# Designing a minibinder against a Rhabditomorpha tyrosine-protein phosphatase domain-containing protein

Target sequence: MKRFNDFSKMKAFKEAQEHGKNRYKDVGCLDNNRVKLGGNWPHEYIHANYVATPTNPKRFICTQAPLEKTCADFWYMCLQDRVETIFMLCNYTEKGAKKCYEYLPTEEKQDTMTFKEKGQKVTVKFESSSSVSISF

Starting binder: PRRRRVSAINLPNPDGRSSAAILRRAARVLRLARPRDGTYVLIFNFKNSKDDDDDDRLILSIVELDDRLRRRARRRR

Predicted complex (target, then binder):
Amino acid sequence: MKRFNDFSKMKAFKEAQEHGKNRYKDVGCLDNNRVKLGGNWPHEYIHANYVATPTNPKRFICTQAPLEKTCADFWYMCLQDRVETIFMLCNYTEKGAKKCYEYLPTEEKQDTMTFKEKGQKVTVKFESSSSVSISF
Amino acid sequence: PRRRRVSAINLPNPDGRSSAAILRRAARVLRLARPRDGTYVLIFNFKNSKDDDDDDRLILSIVELDDRLRRRARRRR
Repeated sequence: MKRFNDFSKMKAFKEAQEHGKNRYKDVGCLDNNRVKLGGNWPHEYIHANYVATPTNPKRFICTQAPLEKTCADFWYMCLQDRVETIFMLCNYTEKGAKKCYEYLPTEEKQDTMTFKEKGQKVTVKFESSSSVSISF
Repeated sequence: PRRRRVSAINLPNPDGRSSAAILRRAARVLRLARPRDGTYVLIFNFKNSKDDDDDDRLILSIVELDDRLRRRARRRR
């Protein structure tokens, strides 16, 4: 059975579609428990939802593979929510198709990356084979 | 100015994305995590499989595994 999107419960997703913030127009993001970008960030939308455990309502964030246009949003989310670990469950390329933007710096290719969003900047620096640092 | 250090996990086998292989990697990562209340980001490409229900089951399995490991860590004290 195919997943059904109830767009009446996905208003932020629908509003963000025209701004290129969603990887797929038929893979929705529920308004309920969605991550909202705050502070000095220029907008609140990111295709991401919290998943709770009994002791931590924000234990996991499930999110789409970052797009070129959403890397700044993604890394700002990681700062905002004090993310410790990213578990990447997709590859950058799958069966010859690009599935995720290369959002991570590496030692050899780009050890420092700067992502911009409407006058804001997030800088991400390679630290080791398994870690980065984020500055905003 | 705000700063934070984050670990990233990249899955090395693009053609062998079975749920069992993913769960084994998640188990390894979660066992090595410090016993504290940190936040994990799970990055999905939701157009990757024949059946969208597999992603939901995988998320639930990861959440259940983490909860079990955290309970065992607390009992050691």

Every structure and binding effect described here is computed, not measured.

1. What does glycine in place of the binder's Ser7 do? Predicted binding is unchanged, so the starting design remains the baseline, the best design so far. Both residues form backbone hydrogen bonds with target Glu84 and Ile86, which need no side chain.

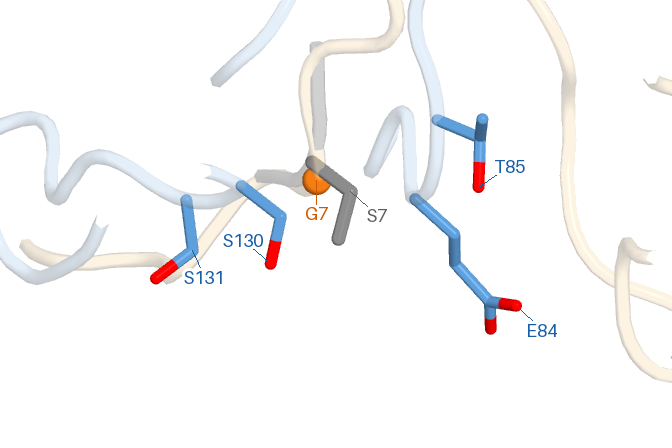
Glycine (orange) in place of Ser7 (gray), with target Glu84, Thr85, Ser130 and Ser131 in blue. In every panel, a dashed line is a polar contact in that particular model; a bond that most other predictions lack is treated as absent in the text.

2. How does glutamate in place of the binder's Asp51 fare? It is predicted to improve binding and joins the baseline. In this loop, aspartate only grazes target Met1, and the longer glutamate, equally charged, makes no lasting target contact. The contacts leave the gain unexplained.

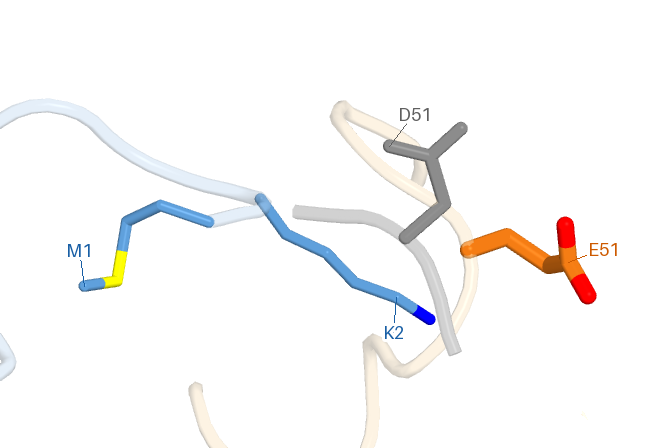
Glutamate in place of Asp51, near target Met1 and Lys2.

3. What about proline in place of the binder's Arg2? The variant ranks about level and is set aside. Arginine rests against target Leu79 and makes a backbone hydrogen bond with Phe136, whereas proline merely brushes Leu79 and Ile134. This terminal loop's grip appears dispensable.

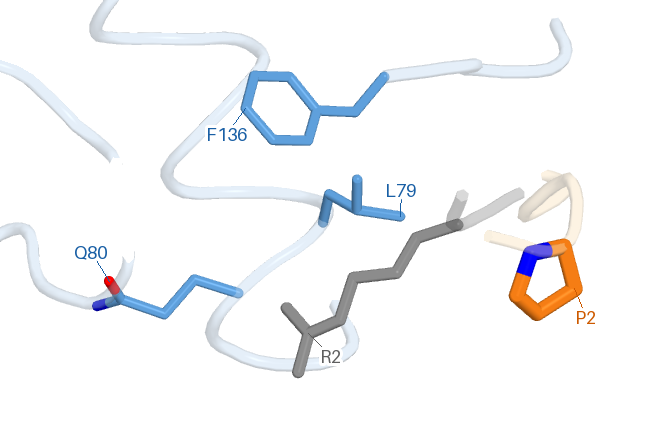
Proline in place of Arg2, near target Leu79, Gln80 and Phe136.

4. What happens with proline in place of Arg3 and threonine in place of Val41 in the binder? Predicted binding is reduced, and neither is kept. Position 3 touches the target lightly either way. Val41, in the second strand, sits against target Ile61, Phe74, Val83 and Ile86 and pairs with the backbone of Thr85 and Phe87; threonine loses all this. A hydroxyl probably suits that hydrophobic pocket poorly, but proline may also disturb the first strand, where neighboring Arg2 loses its bond to target Phe136.

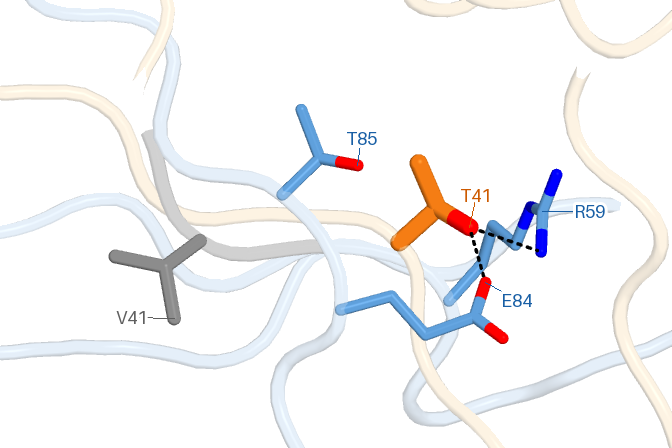
Threonine in place of Val41, with the old binder overlaid on the new pose, near target Arg59, Glu84 and Thr85.

5. Does valine in place of the binder's Thr39 matter? Predicted binding holds steady, and the baseline stays. This second-strand position loses its hydrogen bond to the backbone of target Lys58 but still packs against Ile61 and Val83 and pairs with Glu84. The shared branched shape seems to matter more than the hydroxyl.

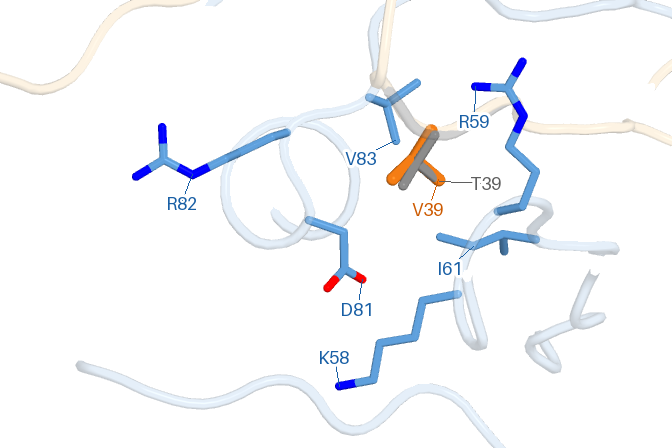
Valine in place of Thr39, near target Lys58, Arg59, Ile61, Asp81, Arg82 and Val83.

6. How does threonine in place of the binder's Ser7 compare? It is computed to be favorable and is carried forward. The backbone bonds to target Glu84 and Ile86 persist, while serine's packing against Thr85 disappears, so the contacts do not explain the gain. Threonine generally favors strands, but that is a doubtful explanation when glycine costs nothing here.

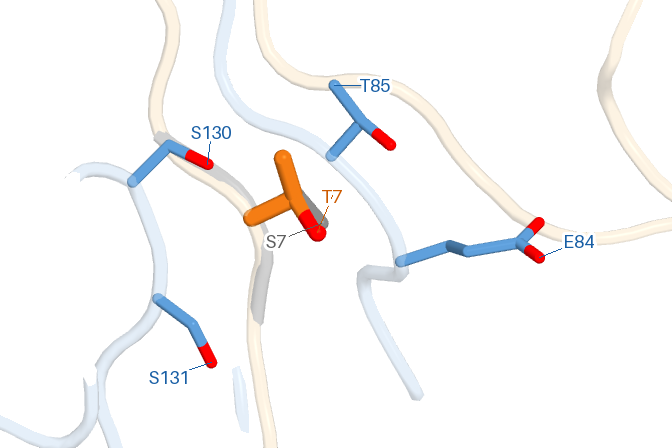
Threonine in place of Ser7, near target Glu84, Thr85, Ser130 and Ser131.

7. What follows from valine in place of the binder's Leu11? The variant ranks far worse and is dropped. Just past the first strand, leucine lies against target Phe87 and Leu89. Valine keeps Leu89 and the backbone bond to Met88 but misses Phe87, suggesting that the site needs leucine's reach. The binder's Arg5 also loses its salt bridge to target Glu127.

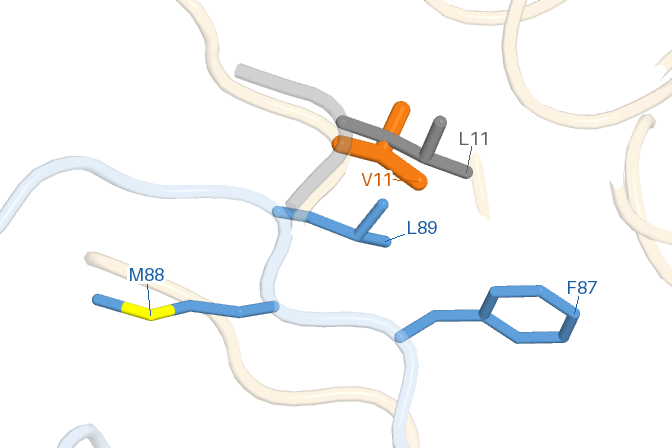
Valine in place of Leu11, near target Phe87, Met88 and Leu89.

8. And leucine in place of the binder's Ile62? Predicted binding is unchanged, so isoleucine stays. From the second helix, isoleucine presses on target Phe60, while leucine only skims Phe60 and Leu89. The binder's Asn45 also trades contacts with target Tyr24 and the Lys99 backbone for a hydrogen bond to Glu94. The exact fit at position 62 seems forgiving.

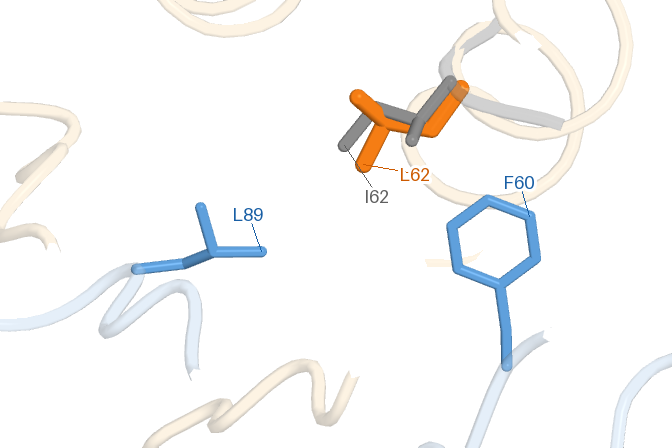
Leucine in place of Ile62, near target Phe60 and Leu89.

9. What is the effect of aspartate in place of the binder's Asn10? It is predicted to impair binding severely and is rejected. Both first-strand residues touch target Met88 lightly, and aspartate also grazes Cys90, which hardly accounts for the drop. Since their shapes are similar, the likely cost is a negative charge in largely nonpolar surroundings.

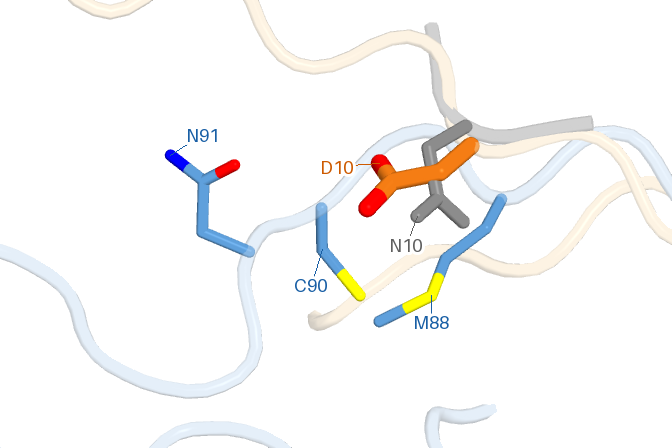
Aspartate in place of Asn10, near target Met88, Cys90 and Asn91.

10. How does the binder fare with glycine in place of Val6 and glutamate in place of Asp66? It is far less likely to bind, by the model, and both are discarded. Val6 packs against target Thr85, Ile86 and Ile134 and pairs with Val132; glycine keeps only a faint touch on Val132. Nearby, the binder's Arg4 loses its backbone bond to target Ile134. In the second helix, glutamate preserves the salt bridge to target Arg59 and the contact with Phe60. A loosened first strand is the likelier cause, though neither replacement is tested alone.

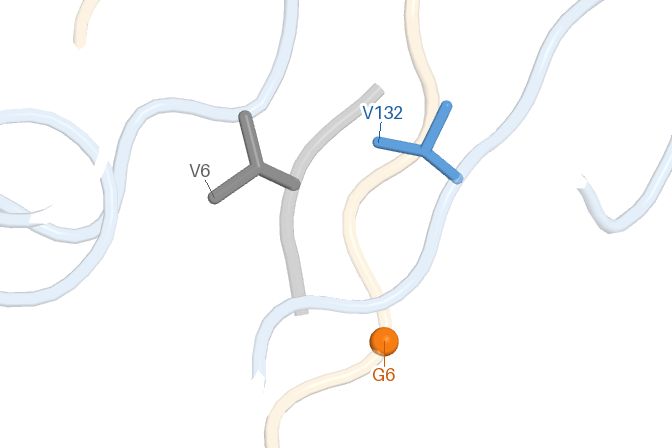
Glycine in place of Val6, with the old binder overlaid on the new pose, near target Val132.

11. What comes of alanine in place of Tyr40 and serine in place of Asn45 in the binder? The pair is computed to be unfavorable and is not kept. Alanine retains the second strand's backbone bonds to target Arg59 and Ile61 but no longer packs against Arg59. In the following loop, serine keeps target Cys90 but loses asparagine's hydrogen bonds and packing with Tyr24 and Lys99. Either smaller side chain could be responsible.

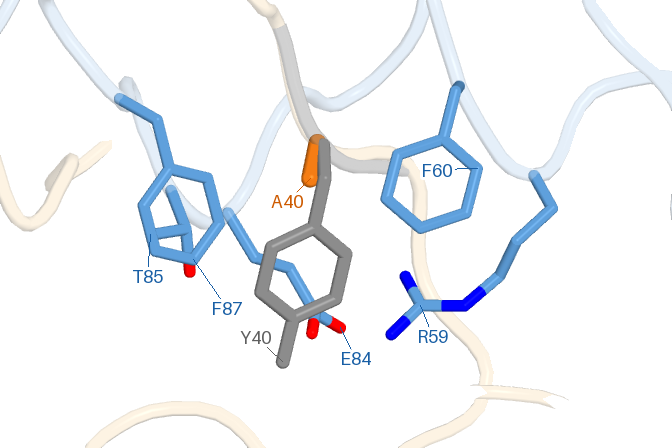
Alanine in place of Tyr40, near target Arg59, Phe60, Glu84, Thr85 and Phe87.

12. What does glycine in place of the binder's Ala8 do? Predicted binding is reduced, so alanine stays. Its methyl group meets target Leu104. Without it, position 8 takes up backbone bonds to target Glu84 and Ile86, and the binder's Ile9 leaves target Phe87 for Leu104 and Ser130. The strand appears to slip out of register, suggesting that the methyl helps position it.

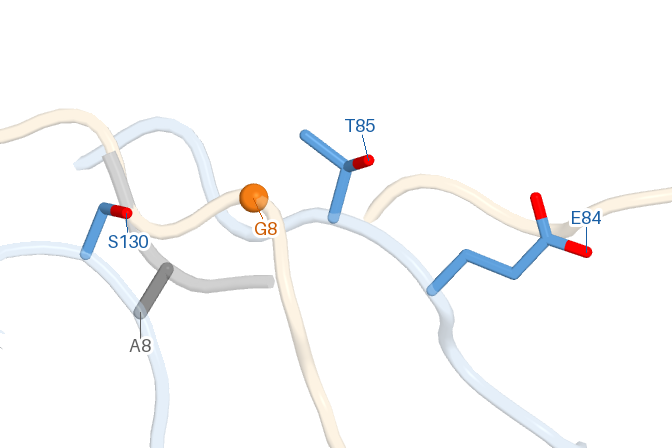
Glycine in place of Ala8, with the old binder overlaid on the new pose, near target Glu84, Thr85 and Ser130.

13. What about asparagine in place of Pro12 together with valine in place of Thr39 in the binder? The variant ranks better and becomes the baseline. Loop position 12 shifts from target Asn91 to Leu89 and Cys90, while the binder's Asn10 gains packing against target Met88 and a hydrogen bond to Asn91. Val39 loses the bond to target Lys58 but adds backbone pairing with Thr85. Valine alone was neutral earlier, which hints that freeing the loop from proline helps, although Asn12 is not tested separately.

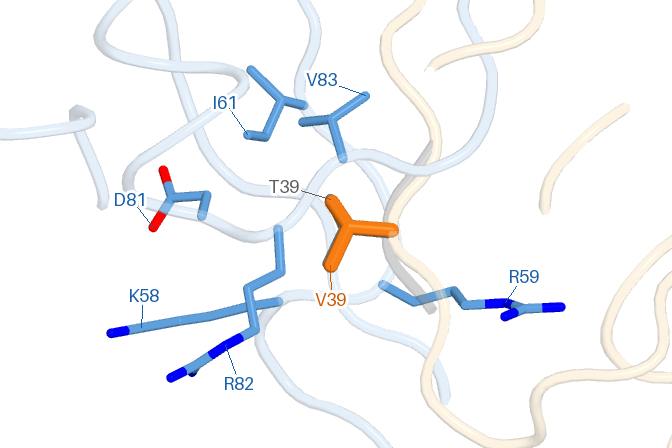
Valine in place of Thr39, near target Lys58, Arg59, Ile61, Asp81, Arg82 and Val83.

14. Does asparagine in place of the binder's Phe46 make a difference? The ranking barely moves, and phenylalanine stays. Its ring lies against target Arg3, Val27 and Gln64, whereas asparagine holds no stable contact. This loop packing may be expendable, or offset by gains such as the binder's Ile43 meeting target Met88.

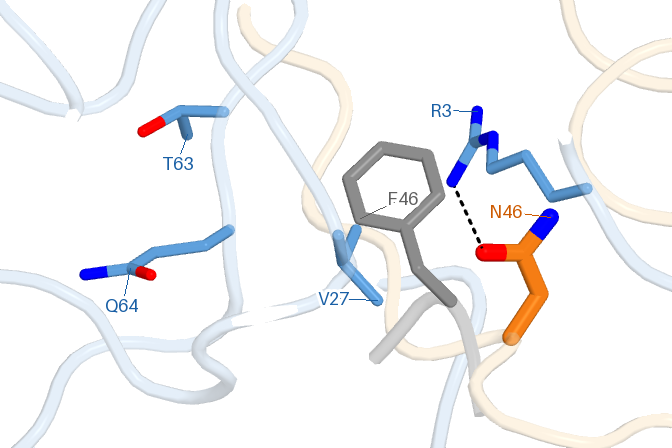
Asparagine in place of Phe46, near target Arg3, Val27, Thr63 and Gln64.

15. How do valine in place of Phe44 and glycine in place of Lys47 affect the binder? Predicted binding is unchanged, and neither is adopted. At the second strand's end, valine keeps the backbone bond to target Thr63 but loses Ala65 and Leu89. Glycine gives up lysine's salt bridge to target Asp26 and backbone bond to Lys99, and only brushes Tyr24 and Val27. These contacts seem to add little.

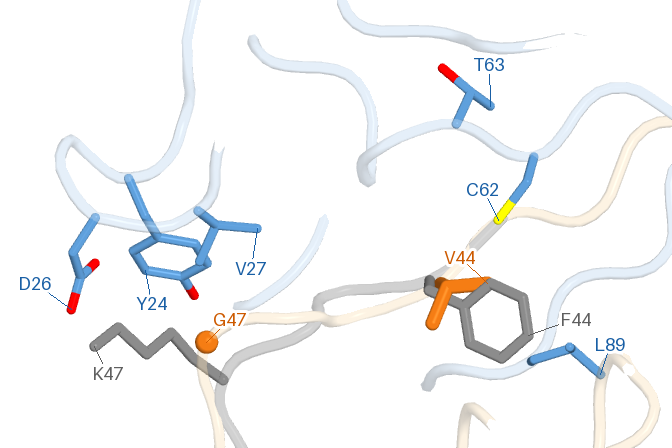
Valine in place of Phe44 and glycine in place of Lys47, near target Tyr24, Asp26, Val27, Cys62, Thr63 and Leu89.

16. What if the binder has valine in place of Arg4 and glycine in place of Lys47? The combination is predicted to impair binding and is dropped. Arg4 reaches from the first strand to pack against target Arg82 and Val83 and hydrogen-bond to their backbone. Valine keeps the pairing with Ile134 but rests on Leu79 instead. Glycine again forfeits the salt bridge to target Asp26. As that was tolerated in the previous variant, losing the long arginine is the more probable cause.

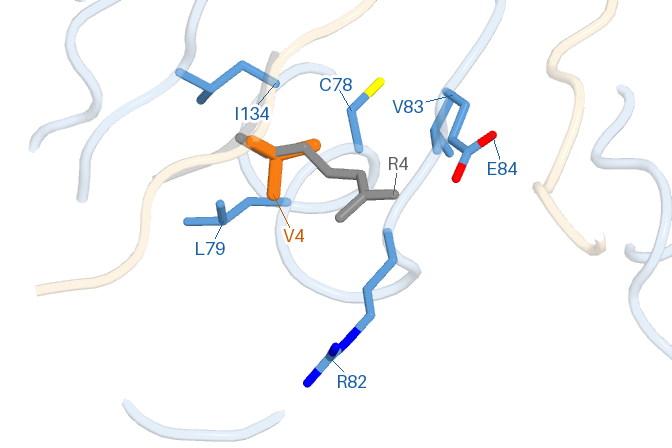
Valine in place of Arg4, near target Cys78, Leu79, Arg82, Val83, Glu84 and Ile134.

17. What does valine in place of the binder's Phe44 do alone? It ranks about the same, leaving the baseline intact. Backbone bonds to target Thr63 and Ala65 survive, and the side chain packs against Cys62 instead of Leu89, which the binder's Ile62 now covers. An aromatic ring appears unnecessary here.

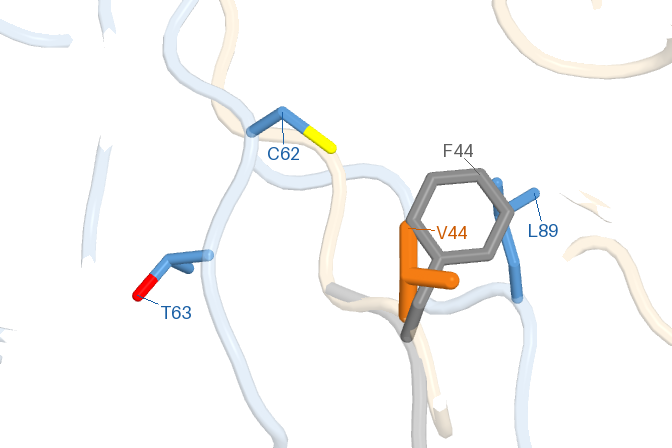
Valine in place of Phe44, near target Cys62, Thr63 and Leu89.

The best design overall is variant 13, carrying Thr7, Asn12, Val39 and Glu51. It ranks far better than the start, and its interface is predicted with confidence.

Final binder: PRRRRVTAINLNNPDGRSSAAILRRAARVLRLARPRDGVYVLIFNFKNSKEDDDDDRLILSIVELDDRLRRRARRRR

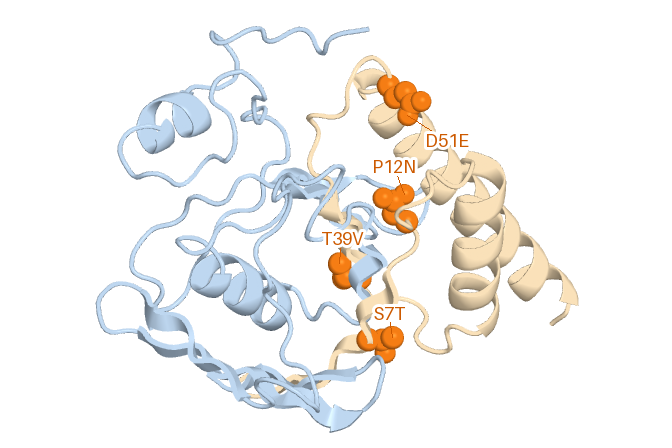
The final complex, with the target pale blue, the binder pale orange and side chains that differ from the start as orange spheres.

For this target, the predictions favor two binder strands that complete its sheet. The first pairs with target Glu84 to Met88 and Ser130 to Ile134; the second runs between Arg59 to Ala65 and Glu84 to Leu89. The clearest side-chain preferences in the binder are alanine at 8 against target Leu104, uncharged asparagine at 10 beside Met88, and leucine at 11 reaching Phe87. Hydrophobic Val6, Val41 and Ile43 gather around target Ile86, while the binder's Arg4, Tyr40 and Asn45 supply further contacts. The case for these is less direct, since Ile43 is never varied and the others change only in pairs.

The model also favors binder Thr7 and Glu51, for unclear reasons, and Asn12 together with Val39. It tolerates the replacements tried at binder positions 2, 44, 46 and 62, and glycine at 47 alongside Val44. It disfavors glycine at 8, aspartate at 10 and a shorter side chain at 11, and probably also glycine at 6, a polar residue at 41 and a short one at 4.